The starting design was a 115-residue nanobody (VHH) directed at a bacterial pentapeptide repeat-containing protein.

Target sequence, possibly a single domain: MAENYSHQDMRGKDLSGKDLRGVDASYCHFEGANLEGANLSSGMLYGAYLTGANLTRARLRYVNMTYGELAGANLTDADLTGSILTGANMEGTILTGAILTDMIGYQPPEAEA

Starting design: QVQLQESGGGLVQPGGSLRLSCAASGSVDIIFIYGWYRQPPGKQREWVATISIYGGTDYADSVKGRFAISRDNAKNTVYLQMNDLKPEDTAVYYCNANWAGGNSWGQGTQVTVSS

The two are predicted to dock like this:
């Protein structure tokens, strides 16, 4: 079921483990939200505000995150397969253990090694 | 700017098949992700299927095994093959296209499954 969160204020909300496949969350405010283990696959997060959000182990397969604000978001062990990150702000984003297969529009720093 | 045009909707008996098409045109970069959505009468729009440029697919549980999404990148076209149609599949079907600069929705095509 596709929910419409477009332009909604979800800051600080606990959405952990929720099945949000196909959600329209364009321009949604998720700053500081808990999305741990949430399934956002096939969703639209175009221009979404995810600063400091907890996306640990989230499923984000085939998600349009173009121009998303992800500064400081925690994507530890998240699955970003096939997602679009063109123009996203990834400053300070944690990608430890994340699956980045077929990801579009962002080259994560690999200089940690 | 991407323009999307759906076609292939219509009236069909239960158990029948339809193939929807959605052609993308306009000044657009590569379309990385297509989706199909539907809006049943009196209900909110719901996600149906997704296909990536690399061929990865995903489906809503209600259509798995009956619907198949495919794409022809040379024609900038996405398809939805709908088999074993049920009255519950009656809806306006929308395509959605996603590229680096944005996304677009089609205007929809009506599918009616009526006994």

All structures and effects on binding described here were computed, not measured. Residues are numbered sequentially along each chain, not by an antibody scheme, and belong to the binder unless marked as the target's.

The nanobody sat against target loops using all three CDRs and part of its framework. Phe32 and Ile33 of CDR1 covered a patch formed by target Tyr62, Ile84 and Ile104. Thr50 of CDR2 hydrogen-bonded to target Ser42, and Asn98 of CDR3 to target Asn64. In the framework, Tyr37 and Trp47 also met target Ser42, Trp105 lay against target Met44, and Asp61 formed a salt bridge with target Arg21.

## Position 103

The first variant changed Asn103 to Ser in CDR3, where the asparagine grazed target Met44, Tyr46 and Asn64. This likely made the binder neither tighter nor looser than the starting design, which was retained. Serine kept only a faint contact with target Asn64, suggesting that neither side chain contributed much.

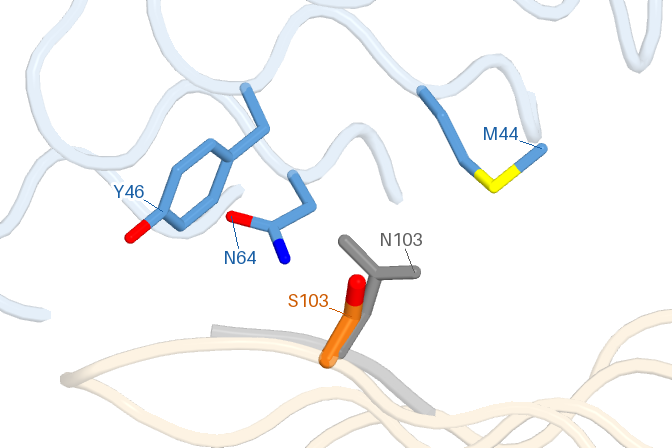
Asn103 to Ser beside target Met44, Tyr46 and Asn64, with the old side chain gray, the new one orange and target residues blue. Dashes in these pictures mark polar contacts in a single prediction; only those that persist from model to model count as bonds in the text.

## Positions 33 and 102

Ile33 to Asn was paired with Gly102 to Arg. Ile33 rested on target Tyr62 and Ile84, while Gly102 brushed target Tyr46 and Asn64. Relative to the starting design, the pair greatly weakened the predicted association. The variant could not be placed reliably on the target. A polar amide may have suited the hydrophobic patch poorly, although the bulky arginine could also have been responsible.

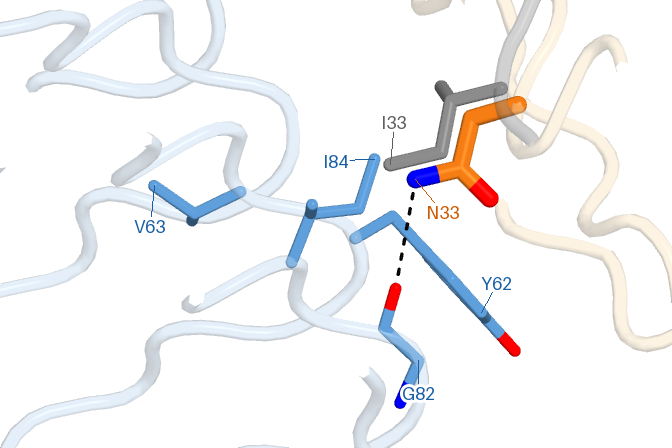
Ile33 to Asn, with target Tyr62, Val63, Gly82 and Ile84.

## Positions 33 and 98

Ile33 to Asp and Asn98 to Arg replaced, respectively, the side chain lying on target Tyr62 and Ile84 and the one hydrogen-bonded to target Asn64. Together they were predicted to be highly detrimental to binding and were dropped. No dependable pose emerged. Burying a charge and losing a hydrogen bond were both plausible costs.

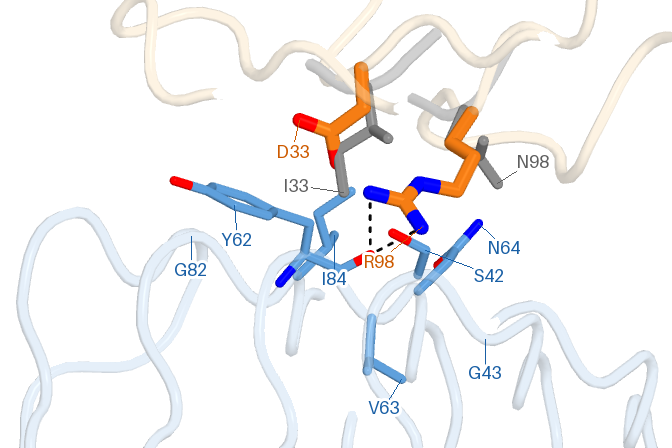
Asn98 to Arg and Ile33 to Asp, with target residues including Ser42, Tyr62, Asn64 and Ile84.

## Positions 50 and 98

This variant combined Thr50 to Met with Asn98 to His. Thr50 hydrogen-bonded to target Ser42 and touched target Tyr62, while Asn98 bonded to target Asn64. The result was likely a much looser binder than the starting design, with no clear placement. Larger side chains may not have fitted where short polar ones had made hydrogen bonds.

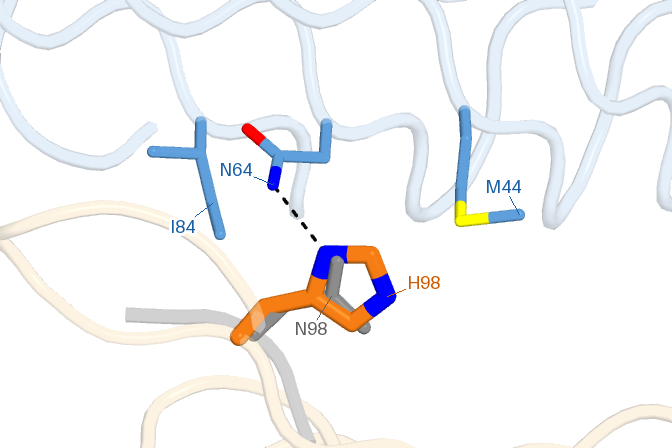
Asn98 to His, with target Met44, Asn64 and Ile84.

## Position 54

Tyr54 to Lys replaced a CDR2 ring that leaned on target Asp102. In the prediction, this strengthened the association, and the variant became the best design so far. Lys54 stayed against target Asp102, where a positive charge probably suited the carboxylate better. Elsewhere, Tyr37 gained a hydrogen bond to the backbone of target Gly22, and Ala100 left target Thr86.

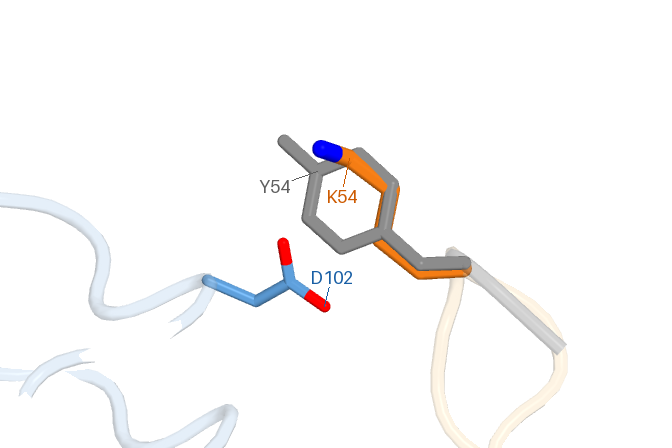
Tyr54 to Lys, with target Asp102.

## Position 102

On the Lys54 design, Gly102 to Asp added a side chain where glycine had skimmed target Tyr46 and Asn64. It was predicted to be detrimental to binding, and the variant was set aside. Aspartate made the same faint contacts, while Tyr37 lost its contacts with target Ala2 and Gly22, and Lys54 no longer rested on target Asp102. In this setting, the charge seemed to unsettle the interface without gaining a partner.

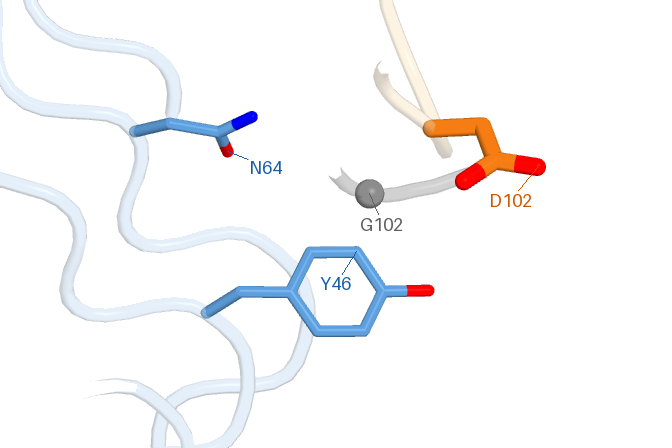
Gly102 to Asp, with target Tyr46 and Asn64.

## Positions 33 and 56

Ile33 to Val came with Gly56 to Arg. Ile33 pressed against target Tyr62, which Gly56 only just reached. The pair likely made a far looser binder than the best design so far, and its pose was uncertain. The shorter valine may have left a gap, or arginine may have crowded CDR2, but the two effects could not be separated.

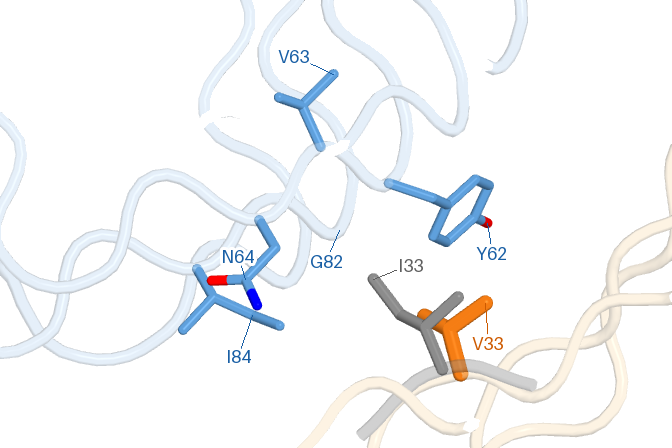
Ile33 to Val, with target residues including Tyr62, Val63 and Ile84.

## Positions 32, 52, 102 and 103

Four substitutions came together: Phe32 to Tyr, Ser52 to Gly, Gly102 to Asp and Asn103 to Gly. Phe32 lay on target Ile84 and Ile104, Ser52 lay on target Tyr62, and Gly102 grazed target Tyr46 and Asn64. In the Lys54 design, Asn103 hydrogen-bonded to target Ser26 and touched target Met44. The set greatly strengthened the predicted association, and all four were carried forward.

Tyr32 kept the old ring's contacts, and both new glycines made little contact. The binder's Asp102 now settled against target Tyr46, the Gly101 backbone hydrogen-bonded to target Asn64, and Ala100 returned to target Thr86, although Tyr37 lost its bond to target Gly22. Since Gly102 to Asp had been unfavorable alone, Gly103 may have let CDR3 adopt a shape that could use the aspartate. No single substitution could be credited.

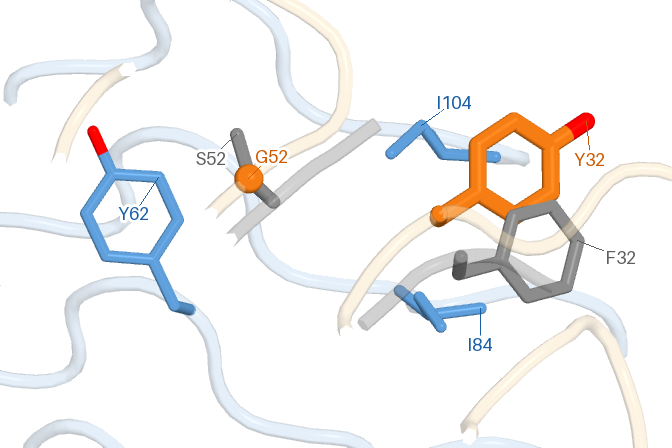
Phe32 to Tyr and Ser52 to Gly, with target Tyr62, Ile84 and Ile104.

## Positions 34, 52, 102 and 103

Tyr34 to Met accompanied three reversions: Gly52 to Ser, Asp102 to Gly and Gly103 to Asn. Tyr34 had no lasting target contact, Asp102 rested on target Tyr46, and Gly52 and Gly103 brushed target Tyr62 and Asn64, respectively. The combination was predicted to be strongly detrimental and was not kept.

Ser52 regained target Tyr62 and Asn103 regained target Met44, while Met34 made no persistent contact. However, position 102 now only grazed target Tyr46, Ile33 left target Ile84, and Asn98 lost its hydrogen bond to target Asn64. These losses suggested that the CDR3 arrangement mattered, though an indirect effect of Met34 remained possible.

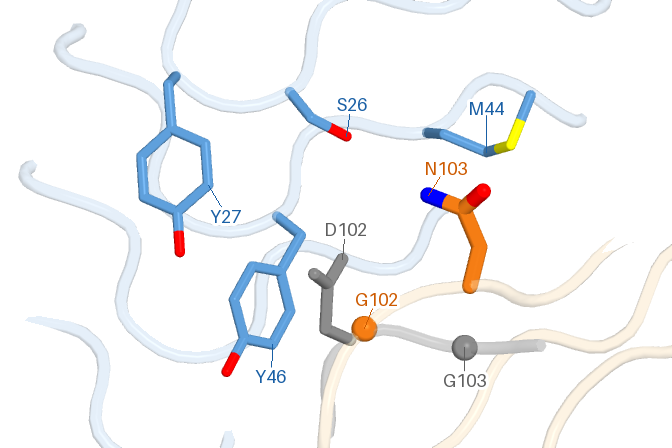
Gly103 to Asn and Asp102 to Gly, with target Ser26, Tyr27, Met44 and Tyr46.

## Positions 52 and 99

Gly52 to Ser was paired with Trp99 to Phe. Gly52 lightly touched target Tyr62, and Trp99 skimmed target Asn64, Thr66 and Ile84. The binder was likely neither tighter nor looser, so the best design so far stood. Ser52 lay against target Tyr62, Phe99 kept the same light contacts, and Tyr37 switched its hydrogen bond from the backbone of target Ser42 to that of target Gly22. Both substitutions appeared tolerated, unless their effects cancelled.

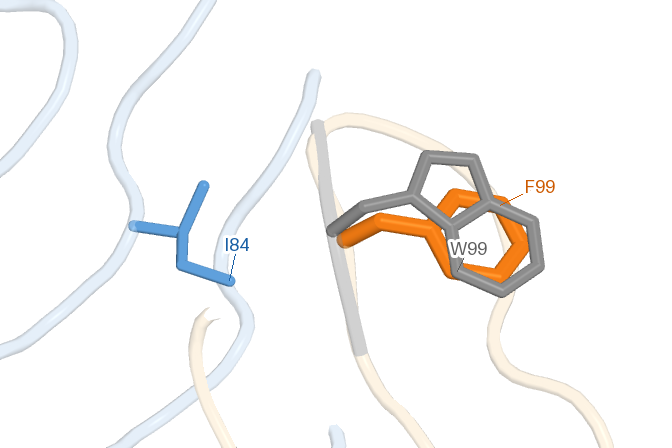
Trp99 to Phe, with target Ile84.

## Position 33

Ile33 to Glu replaced a side chain that by now nestled against target Tyr62, Val63 and Ile84. Relative to the best design so far, it sharply weakened the computed association and left no reliable pose. As a lone substitution, it gave the most direct evidence that this patch disfavored an acidic group, probably because a carboxylate is costly to remove from water.

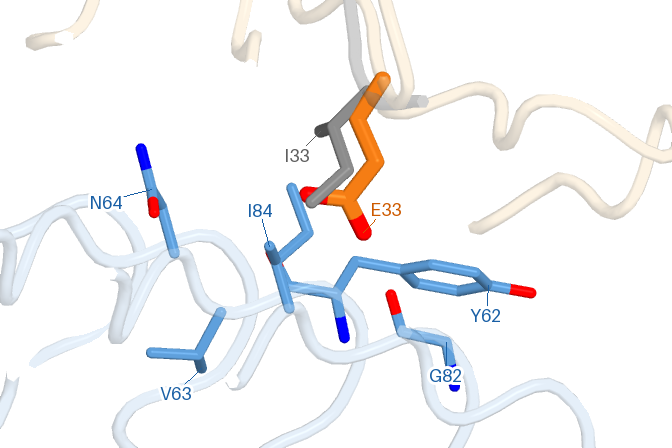
Ile33 to Glu, with target residues including Tyr62, Val63 and Ile84.

## Positions 33 and 59

Ile33 to Gln was combined with Tyr59 to Pro. Ile33 occupied the same patch, and Tyr59 grazed target Arg21. The pair was predicted to be very detrimental and was discarded. Gln33 still met target Tyr62 and Ile84 and added a hydrogen bond to the backbone of target Gly82, but it lost target Val63. Pro59 had no stable contact, and the close contacts of Thr50 with target Ser42 and Ala100 with target Thr86 disappeared. The new bond apparently could not offset a more polar residue in the patch, a backbone distorted by proline, or both.

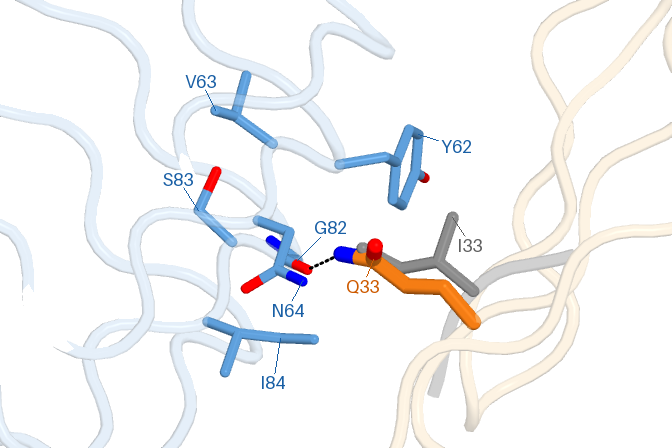
Ile33 to Gln, with target residues including Tyr62, Val63, Gly82 and Ile84.

## Position 101

Gly101 to Arg altered the CDR3 residue whose backbone hydrogen-bonded to target Asn64. It likely made a much looser binder than the best design so far. The pose shifted, that bond vanished, and arginine only brushed target Tyr46. Asn98 traded its hydrogen bond to target Asn64 for one through its backbone, and Ala100 left target Thr86. The loop probably depended on glycine's small size or flexibility.

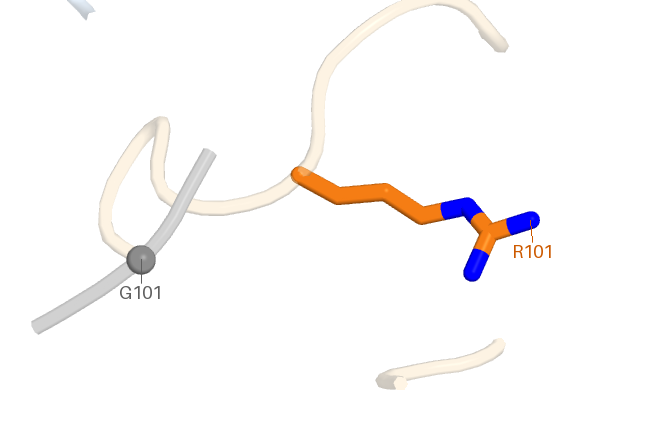
Gly101 to Arg, with the old binder laid onto the new pose and no target residue close enough to draw.

## Positions 52 and 54

Gly52 to Asn came with Lys54 to Val. Gly52 just reached target Tyr62, while Lys54 formed a salt bridge with target Asp102. The pair greatly weakened the modelled association and was not adopted. No trustworthy placement was found. Valine could not maintain the salt bridge, a plausible cause, though Asn52 may have contributed.

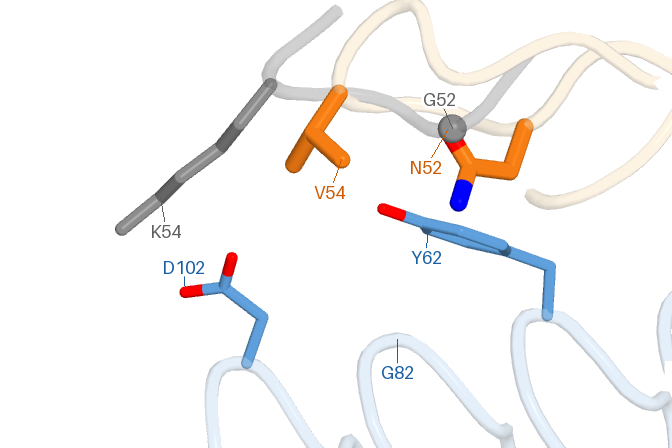
Gly52 to Asn and Lys54 to Val, with target Tyr62, Gly82 and Asp102.

## Positions 58 and 96

Asp58 to Leu was paired with Asn96 to Val. Asp58 made glancing contact with target Arg21, Ser41 and Ser42, as did Asn96 with target Met44. The substitutions were predicted to be highly detrimental and were dropped. Leu58 settled on target Arg61 and Tyr62, and Val96 remained marginal. Meanwhile, Ile33 lost target Val63, Gly101 lost its bond to target Asn64, and the binder's Asp102 came off target Tyr46. Disturbance of CDR3 may have outweighed leucine's new contacts.

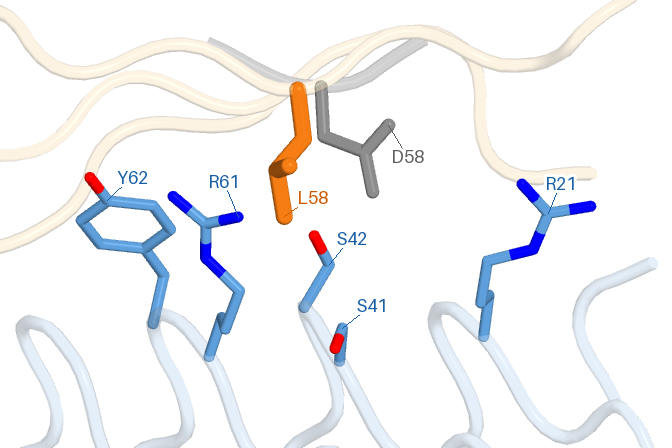
Asp58 to Leu, with target Arg21, Ser41, Ser42, Arg61 and Tyr62.

## Position 103 again

Gly103 to Ala added a methyl group where glycine scarcely met target Asn64. This likely made the binder far looser than the best design so far. Alanine's own contact was equally faint, but Gly101 lost its bond to target Asn64 and the binder's Asp102 no longer rested on target Tyr46. Glycine probably allowed a backbone shape that positioned its neighbors, which would also explain why exchanging asparagine for serine had changed little.

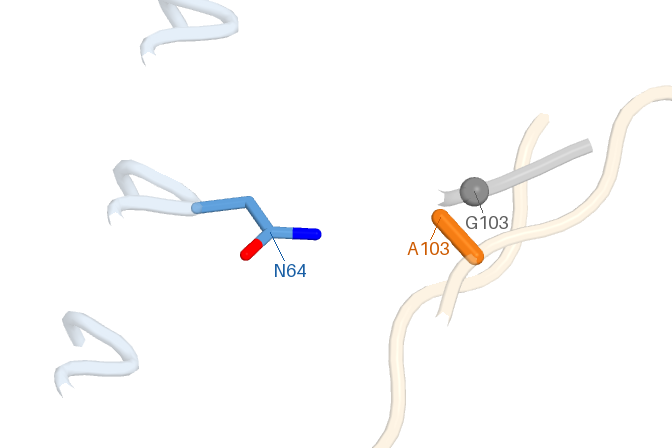
Gly103 to Ala, with target Asn64.

## Positions 29 and 52

Asp29 to Val was combined with Gly52 to Phe. Asp29 had no consistent target contact, and Gly52 grazed target Tyr62. The pair strengthened the predicted association, and both were kept. Phe52 spread across target Tyr62, Gly82, Asp102 and Ile104, while Val29 stayed outside the interface. Asp58 gained a salt bridge with target Arg21, Tyr37 moved its hydrogen bond from target Ser42 to target Gly22, and Ile33 lost target Val63. The ring probably filled space that glycine and serine had left open, although its effect was not isolated.

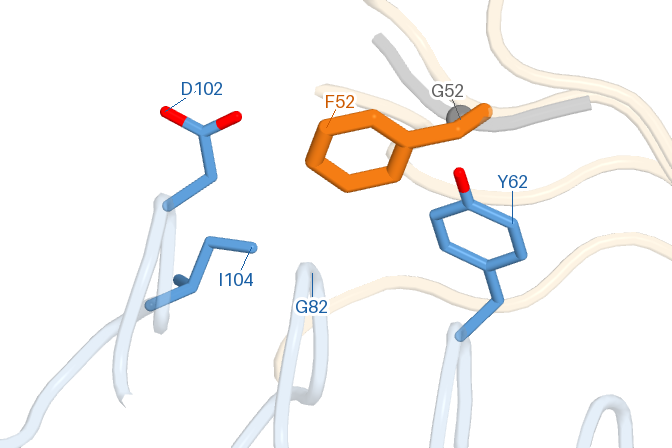
Gly52 to Phe, with target Tyr62, Gly82, Asp102 and Ile104.

## The resulting design

The best design overall carried Asp29 to Val, Phe32 to Tyr, Ser52 to Phe, Tyr54 to Lys, Gly102 to Asp and Asn103 to Gly. It was predicted to bind far better than the starting design, with a confidently modelled interface.

Final design: QVQLQESGGGLVQPGGSLRLSCAASGSVVIIYIYGWYRQPPGKQREWVATIFIKGGTDYADSVKGRFAISRDNAKNTVYLQMNDLKPEDTAVYYCNANWAGDGSWGQGTQVTVSS

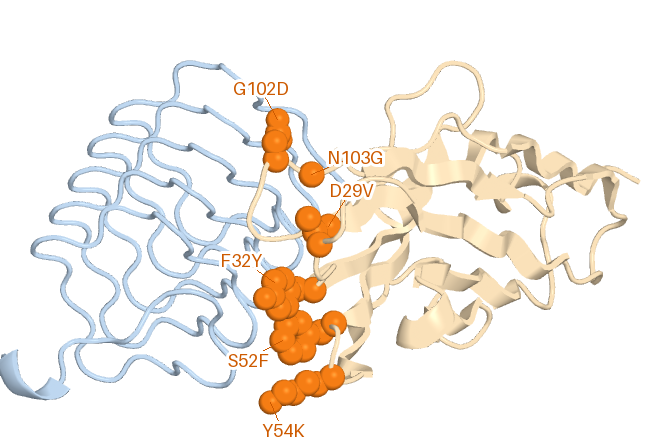
The whole final complex, with the target pale blue, the binder pale orange and the side chains that differ from the start as orange spheres.

## What the predictions favored

The predictions favored hydrophobic and aromatic cover over target Tyr62, Ile84 and Ile104, supplied by Tyr32, Ile33 and Phe52. Around that patch they favored complementary charges, with Lys54 facing target Asp102, and Asp58 and Asp61 facing target Arg21. The short polar side chains of Thr50 and Asn98 provided hydrogen bonds to target Ser42 and Asn64. In CDR3, glycines at 101 and 103 appeared to let the backbone reach target Asn64 and the binder's Asp102 reach target Tyr46. The framework aromatics Tyr37, Trp47 and Trp105 completed the interface but were never varied.

The clearest things to avoid were an acidic residue at 33 and side chains in place of those two glycines. Other replacements of Ile33, larger residues at 50 and 98, and removal of Lys54 were also disfavored, though only in combination with other substitutions. New local contacts did not improve predicted binding when they came at the expense of CDR3's hold on the target.